# Reading a nanobody interface on RsfS

A tryptophan lies on a strand of the bacterial ribosomal silencing factor RsfS, in a site it shares with other aromatic rings, aliphatic side chains and a few acids. What should a nanobody offer such a surface?

Target sequence: MDYGQERAISAAQAAARKKALDIVVLDLKGIFPVADYFVICSGRSTAQLAAIVREVEDELKKSSDGSYRREGSPESGWILLDNGDVVIHIFSEEARKFYDIEHLWGDGRAILVNS

Starting nanobody: QVQLVESGGGLVQPGGSLRLSCVASGFSPLSGYFTFTGWFRQAPGKEREGLSRILGYYGRFTSYSDSVKGRFTISRDNAKNTVYLQMNSLKPEDTAVYYCARTKSPTGPNVPYDYWGQGTQVTVSS

All structures and outcomes here are a model's predictions, plausible but untested by experiment. Residues are numbered sequentially along each chain, without an antibody scheme. Each variant is built from the best design so far, the template, and compared with it.

## The CDR1 loop and the flanks of the site

Binder Pro29 rests against Val34 in a target loop. Is P29S harmful or helpful?

Prediction: Neither, apparently, so the template stays. Serine reaches the same valine, suggesting that this contact does not need the proline ring.

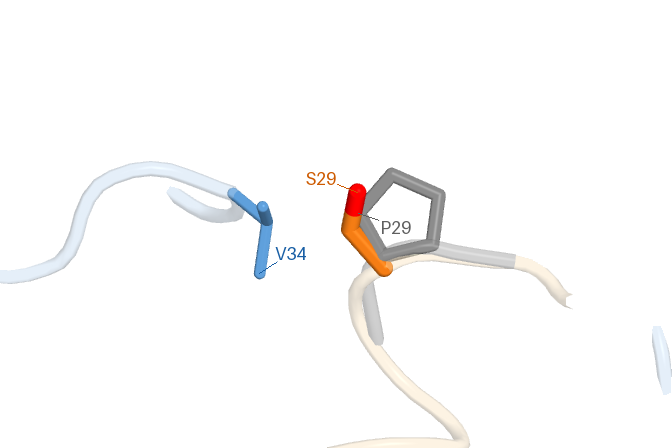
P29S beside target Val34, with the old side chain gray, the new one orange and the target's residues blue. Dashes in these pictures mark polar contacts in a single prediction; the text counts only contacts that most of the models share.

Binder Arg60 touches target Leu104, and binder Phe61 meets target Phe98 and Tyr99. Binder Ser105 lies against target Glu71 and hydrogen-bonds to the Gly72 backbone. Are R60G, F61R and S105D together an upgrade?

Prediction: No, they are a downgrade. The nanobody has no reliable placement on the target. Losing an aromatic contact or putting an acid beside Glu71 could each contribute.

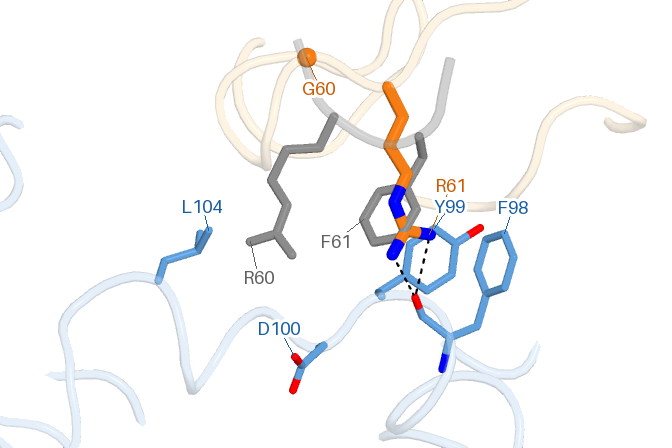
F61R and R60G near target Phe98, Tyr99, Asp100 and Leu104.

Binder Gly32 makes no lasting contact with the target. What does G32E do to complex formation?

Prediction: It leaves complex formation about the same and is not kept. Glutamate finds no steady partner either, which may be why its charge is tolerated.

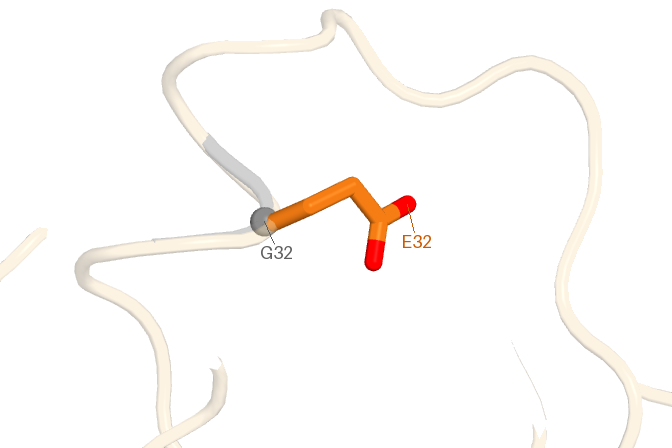
G32E, with no target residue near enough to draw.

## CDR3 and the target's strands

Binder Lys104 only grazes target Glu71. Is K104L harmful or helpful?

Prediction: Harmful, apparently. The model no longer settles on a bound arrangement. So faint a contact explains little, though lysine may offer a longer-range attraction to the acid.

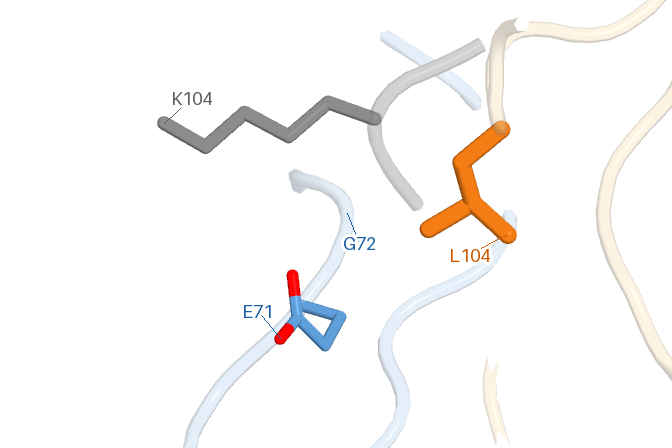
K104L laid onto the template's pose, near target Glu71 and Gly72.

Binder Ser105 sits at target Glu71 and Gly72, while the backbone of binder Thr107 hydrogen-bonds to target Tyr99. Is S105L with T107S an upgrade?

Prediction: Yes, it is an upgrade, and this variant becomes the template. Leucine gives up the Gly72 hydrogen bond but contacts target Glu71 and Leu80, and serine preserves the bond to Tyr99. Binder Pro106 gains target Gly72, while binder Phe36 and Arg60 lose their packing against target Tyr99 and Leu104, respectively. Nonpolar contact with Leu80 is a plausible benefit, though neither replacement is tested alone.

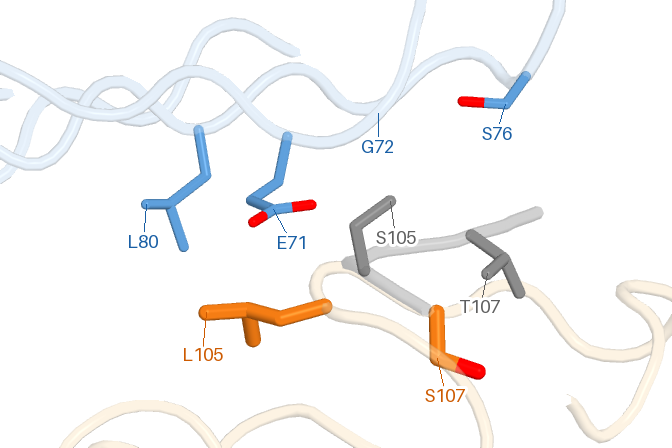
S105L and T107S with target Glu71, Gly72, Ser76 and Leu80.

## CDR1 and CDR2 around the aromatic patch

Binder Tyr58 leans on target Leu104, and binder Arg60 now forms a salt bridge with target Asp100. How do Y58L and R60Y affect complex formation?

Prediction: Complex formation is disfavoured. Both new side chains touch Leu104, and the tyrosine hydrogen-bonds to the backbone of target Tyr99. These contacts may not repay the lost salt bridge.

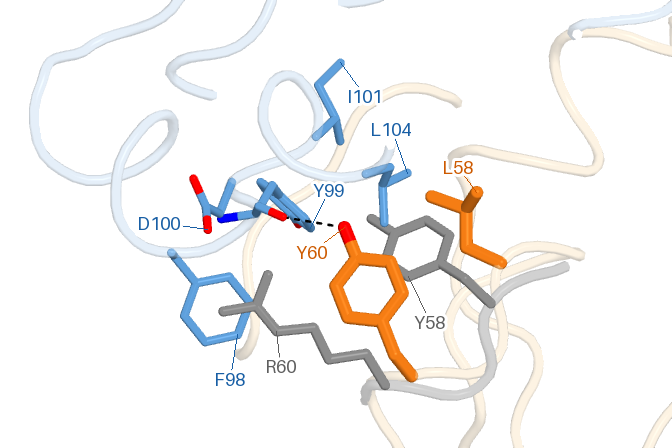
R60Y and Y58L near target Tyr99, Asp100 and Leu104.

Binder Pro29 touches target Val34. Binder Leu55 lies against target Tyr99, which also hydrogen-bonds to the backbone of binder Ser107. Is combining P29R, L55F and S107T harmful or helpful?

Prediction: Helpful, apparently, and all three enter the template. Arginine forms a salt bridge with target Asp82 and hydrogen-bonds to the backbones of Val34 and Gly84. Phenylalanine spans target Trp78 and Tyr99, threonine rests on target Ser76 in place of the Tyr99 bond, and binder Arg60 regains target Leu104. The charge pairing, the broader aromatic contact or both could account for the gain.

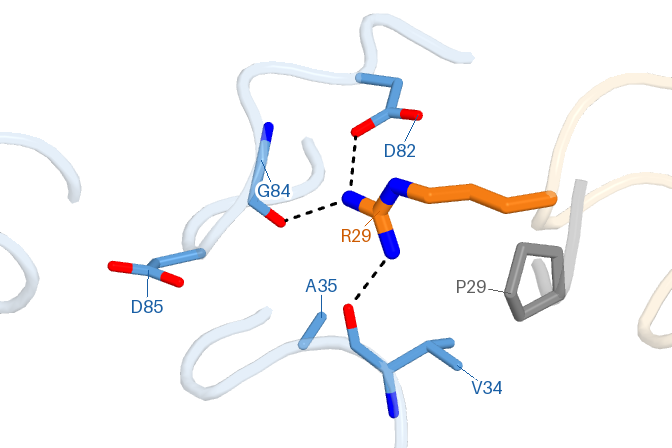
P29R with target Val34, Asp82 and Gly84.

Binder Phe34 nestles among target Phe32, Phe38, Trp78, Leu80, His89 and Ile101. Binder Arg60 touches target Leu104 and bonds to the backbone at Tyr99 and Asp100, while binder Thr107 meets target Ser76. Do F34K, R60W and T107M make an upgrade?

Prediction: No, they make a large downgrade. No convincing complex emerges. Burying a lysine's charge in a largely nonpolar pocket is a likely cost, but the other replacements may share the blame.

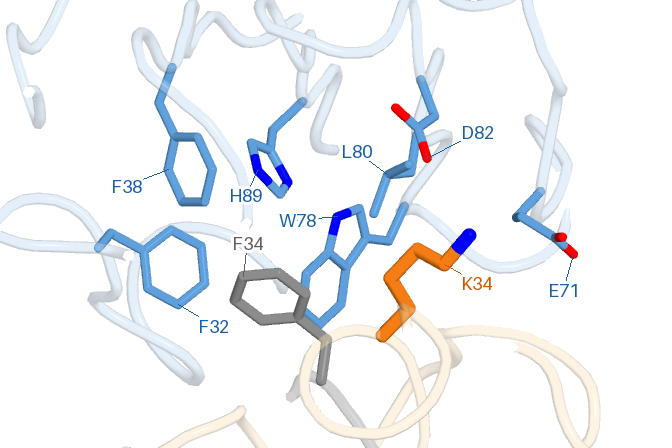
F34K among target Phe32, Phe38, Trp78, Leu80 and His89.

With binder Phe34 in that pocket, binder Leu105 covers target Glu71, Trp78 and Leu80. What happens to complex formation with F34W and L105D?

Prediction: It is strongly disfavoured. Tryptophan stays in the pocket, reaching target Leu104 but losing Phe32 and His89, and aspartate merely brushes target Gly72. An acid probably suits the neighbourhood of Glu71 and Leu80 poorly, and the larger ring may also fit less well.

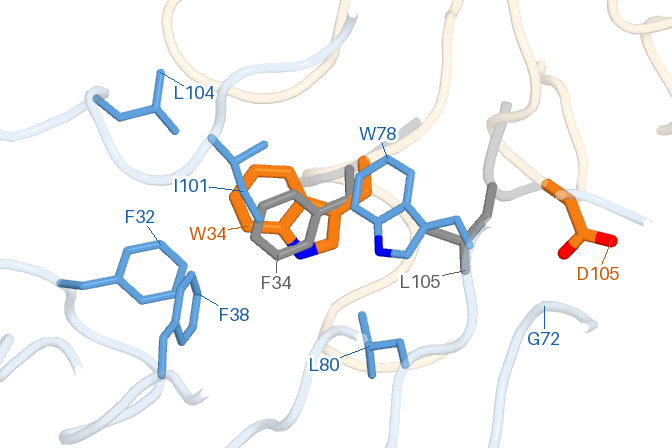
F34W and L105D with target Phe38, Gly72, Trp78 and Leu80.

Binder Leu30 contacts target Phe32, Val34, Leu80, Asp82 and Val87, and binder Tyr57 touches target Trp105. Is L30F with Y57F harmful or helpful?

Prediction: Harmful, apparently. Binder Phe30 loses target Phe32, although binder Phe57 adds both that ring and target Leu104. The contacts do not clearly explain the decline.

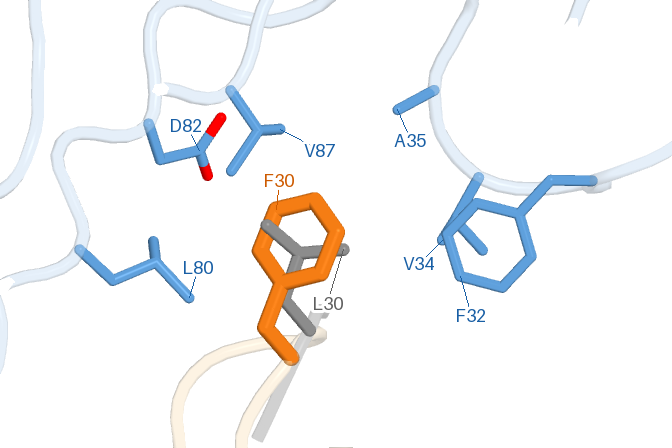
L30F among target Phe32, Val34, Leu80, Asp82 and Val87.

Binder Arg29 engages target Asp82 and the nearby backbone, while binder Phe61 lies against target Phe98 and Tyr99. Is R29P with F61E an upgrade?

Prediction: No, it is a downgrade. Proline only skims target Val34, and glutamate holds no steady contact. Losing the polar network and losing the aromatic packing are both credible causes.

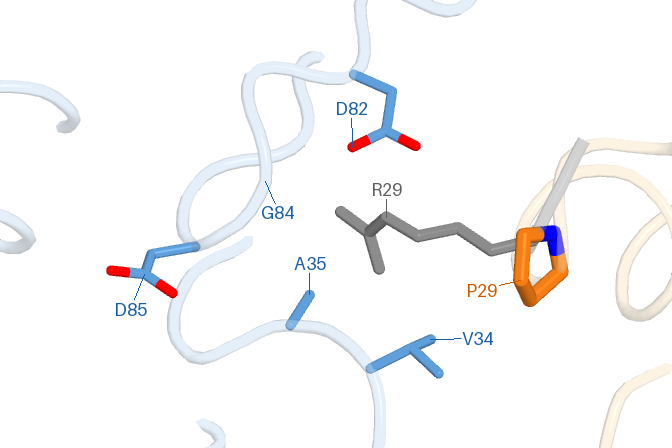
R29P near target Val34, Asp82 and Gly84.

The template keeps those Arg29 and Phe61 contacts, along with its Thr107 against target Ser76. How does complex formation respond to R29L, F61V and T107N?

Prediction: It is strongly disfavoured. The model cannot place the nanobody with confidence. Leucine cannot form a salt bridge and valine lacks phenylalanine's reach, so separate parts of the interface may weaken at once.

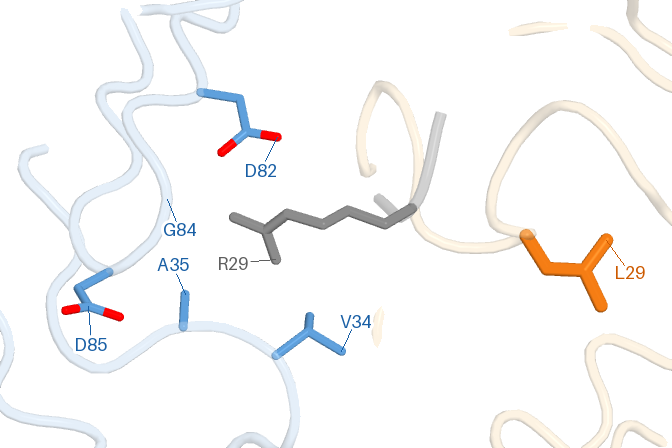
R29L laid onto the template's pose, near target Val34, Asp82 and Gly84.

## CDR3 beside target Ser76 and Trp78

Now consider binder Thr107 alone, still resting on target Ser76. Is T107L harmful or helpful?

Prediction: Harmful, apparently. Leucine makes only glancing contact with target Ser76, Trp78 and Tyr99. Since serine and threonine both appear in improved variants, a small polar side chain seems to fit here.

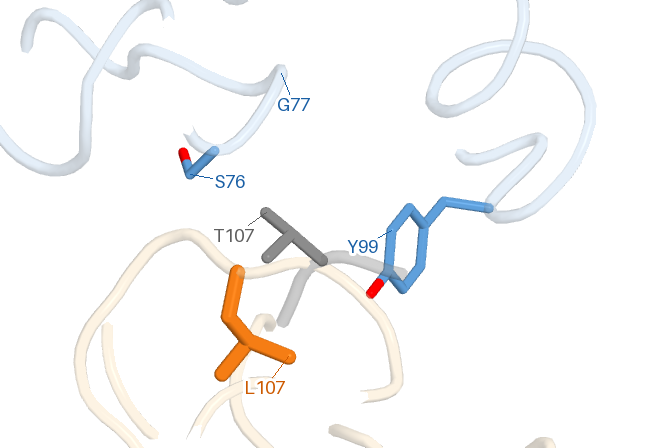
T107L beside target Ser76, Gly77 and Tyr99.

Next door, binder Pro106 sits against target Trp78 and Tyr99. Is P106Y an upgrade over the template?

Prediction: No, it is a downgrade. Tyrosine leaves both rings and meets target Ser76 instead. Proline's compact ring often packs well on aromatic faces, and it may also hold this loop in shape.

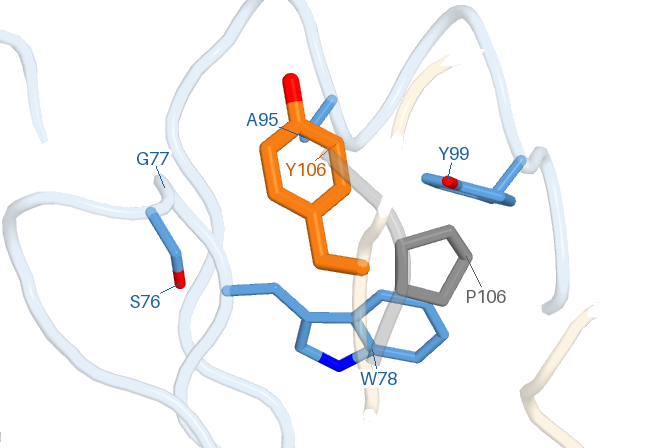
P106Y with target Ser76, Trp78 and Tyr99.

## CDR2 and the target's helical edge

Binder Tyr58 contacts target Leu104. What does Y58D do to complex formation?

Prediction: Complex formation is favoured, and the replacement joins the template. Aspartate still touches Leu104, while neighbouring binder Tyr57 gains packing against target Phe38 and Ile101 and a hydrogen bond to the Ile101 backbone. Binder Leu30 loses target Phe32, and binder Arg60 loses target Leu104. The benefit may be indirect, with aspartate letting the loop seat Tyr57 more deeply.

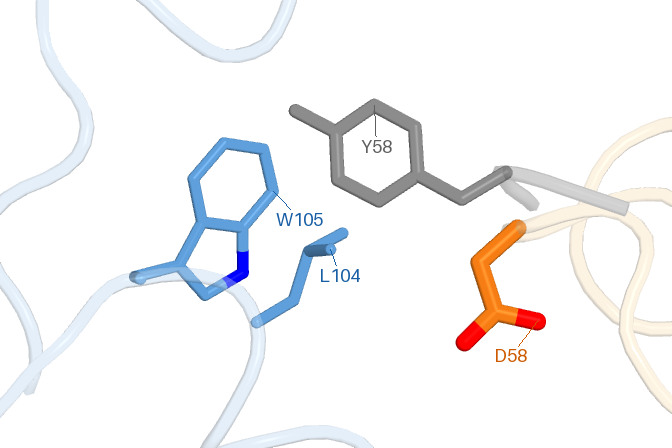
Y58D beside target Leu104 and Trp105.

Binder Tyr57 now lies among target Phe32, Phe38, Ile101, Leu104 and Trp105, hydrogen-bonding to Trp105 as well as the Ile101 backbone. Binder Leu30 touches target Val34, Asp82 and Val87, and binder Leu105 covers target Glu71, Trp78 and Leu80. Are L30H, Y57W and L105R together harmful or helpful?

Prediction: Very harmful, apparently. No dependable bound structure results. Tryptophan may be too bulky for the tyrosine's niche, and exchanging both leucines for polar residues probably costs nonpolar packing.

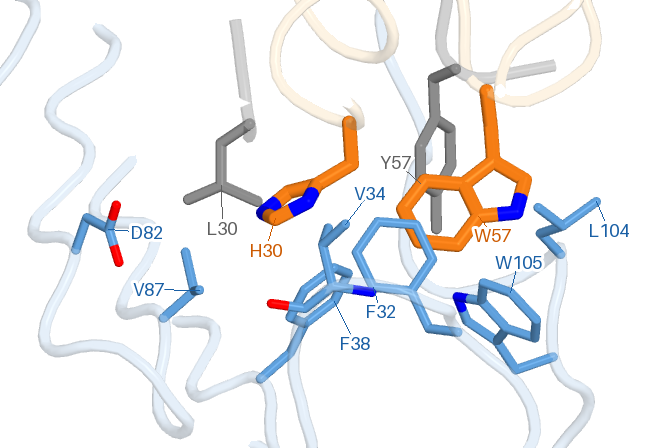
Y57W and L30H laid onto the template's pose, near target Val34, Phe38, Val87 and Trp105.

Binder Phe55 spans target Trp78 and Tyr99, binder Arg60 bonds to the Tyr99 backbone, and binder Phe61 meets target Phe98 and Tyr99. Do F55L, R60G and F61S amount to an upgrade?

Prediction: No, they are a large downgrade. Leucine keeps only Tyr99, glycine and serine find no stable partners, and binder Tyr57 slips away from target Phe32 and Phe38. Shrinking these side chains together seems to loosen much of CDR2.

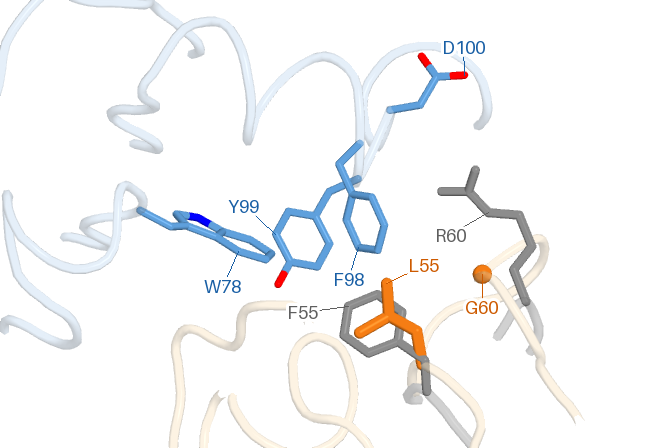
F55L and R60G with target Trp78, Phe98, Tyr99 and Asp100.

## The whole interface

The best design is the Y58D variant, which differs from the start by P29R, L55F, Y58D and S105L. Its predicted binding is far better than the start's, and its interface is modelled with moderate confidence.

Final nanobody: QVQLVESGGGLVQPGGSLRLSCVASGFSRLSGYFTFTGWFRQAPGKEREGLSRIFGYDGRFTSYSDSVKGRFTISRDNAKNTVYLQMNSLKPEDTAVYYCARTKLPTGPNVPYDYWGQGTQVTVSS

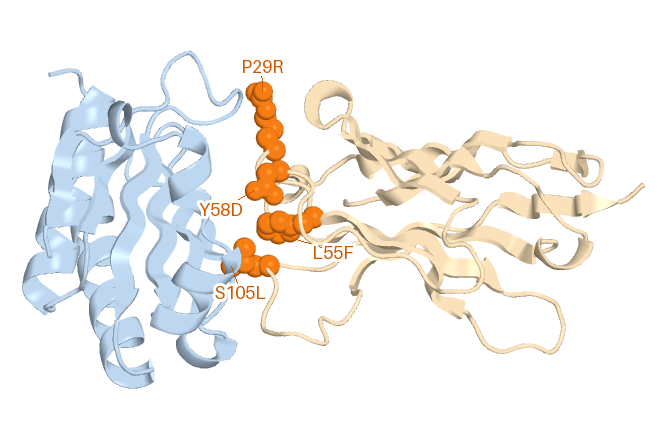
The final complex, with the target pale blue, the binder pale orange and the side chains that differ from the start as orange spheres.

So what does RsfS want from a binder? The predictions favour nonpolar cover around target Trp78, supplied by binder Phe34, Phe55, Leu105 and Pro106, with binder Leu30 nearby on target Val34 and Val87. Along the helical edge, they favour the binder's aromatic Phe61 against target Phe98 and Tyr99, and its Tyr57 both packing and hydrogen-bonding, with Asp58 beside it.

The favoured binder also keeps a small hydroxyl-bearing residue at 107, lysine at 104 and arginines at 29 and 60. The arginines are less certain: neither is tested alone, their partners shift, and Arg29 retains only its contact with target Val34 in the final model.

The predictions argue directly against leucine at binder positions 104 and 107 and tyrosine at 106. On the evidence of combined replacements, they also argue against charges at 34, 61 or 105, larger rings at 30, 34 or 57, and trimming the CDR2 side chains that surround target Tyr99.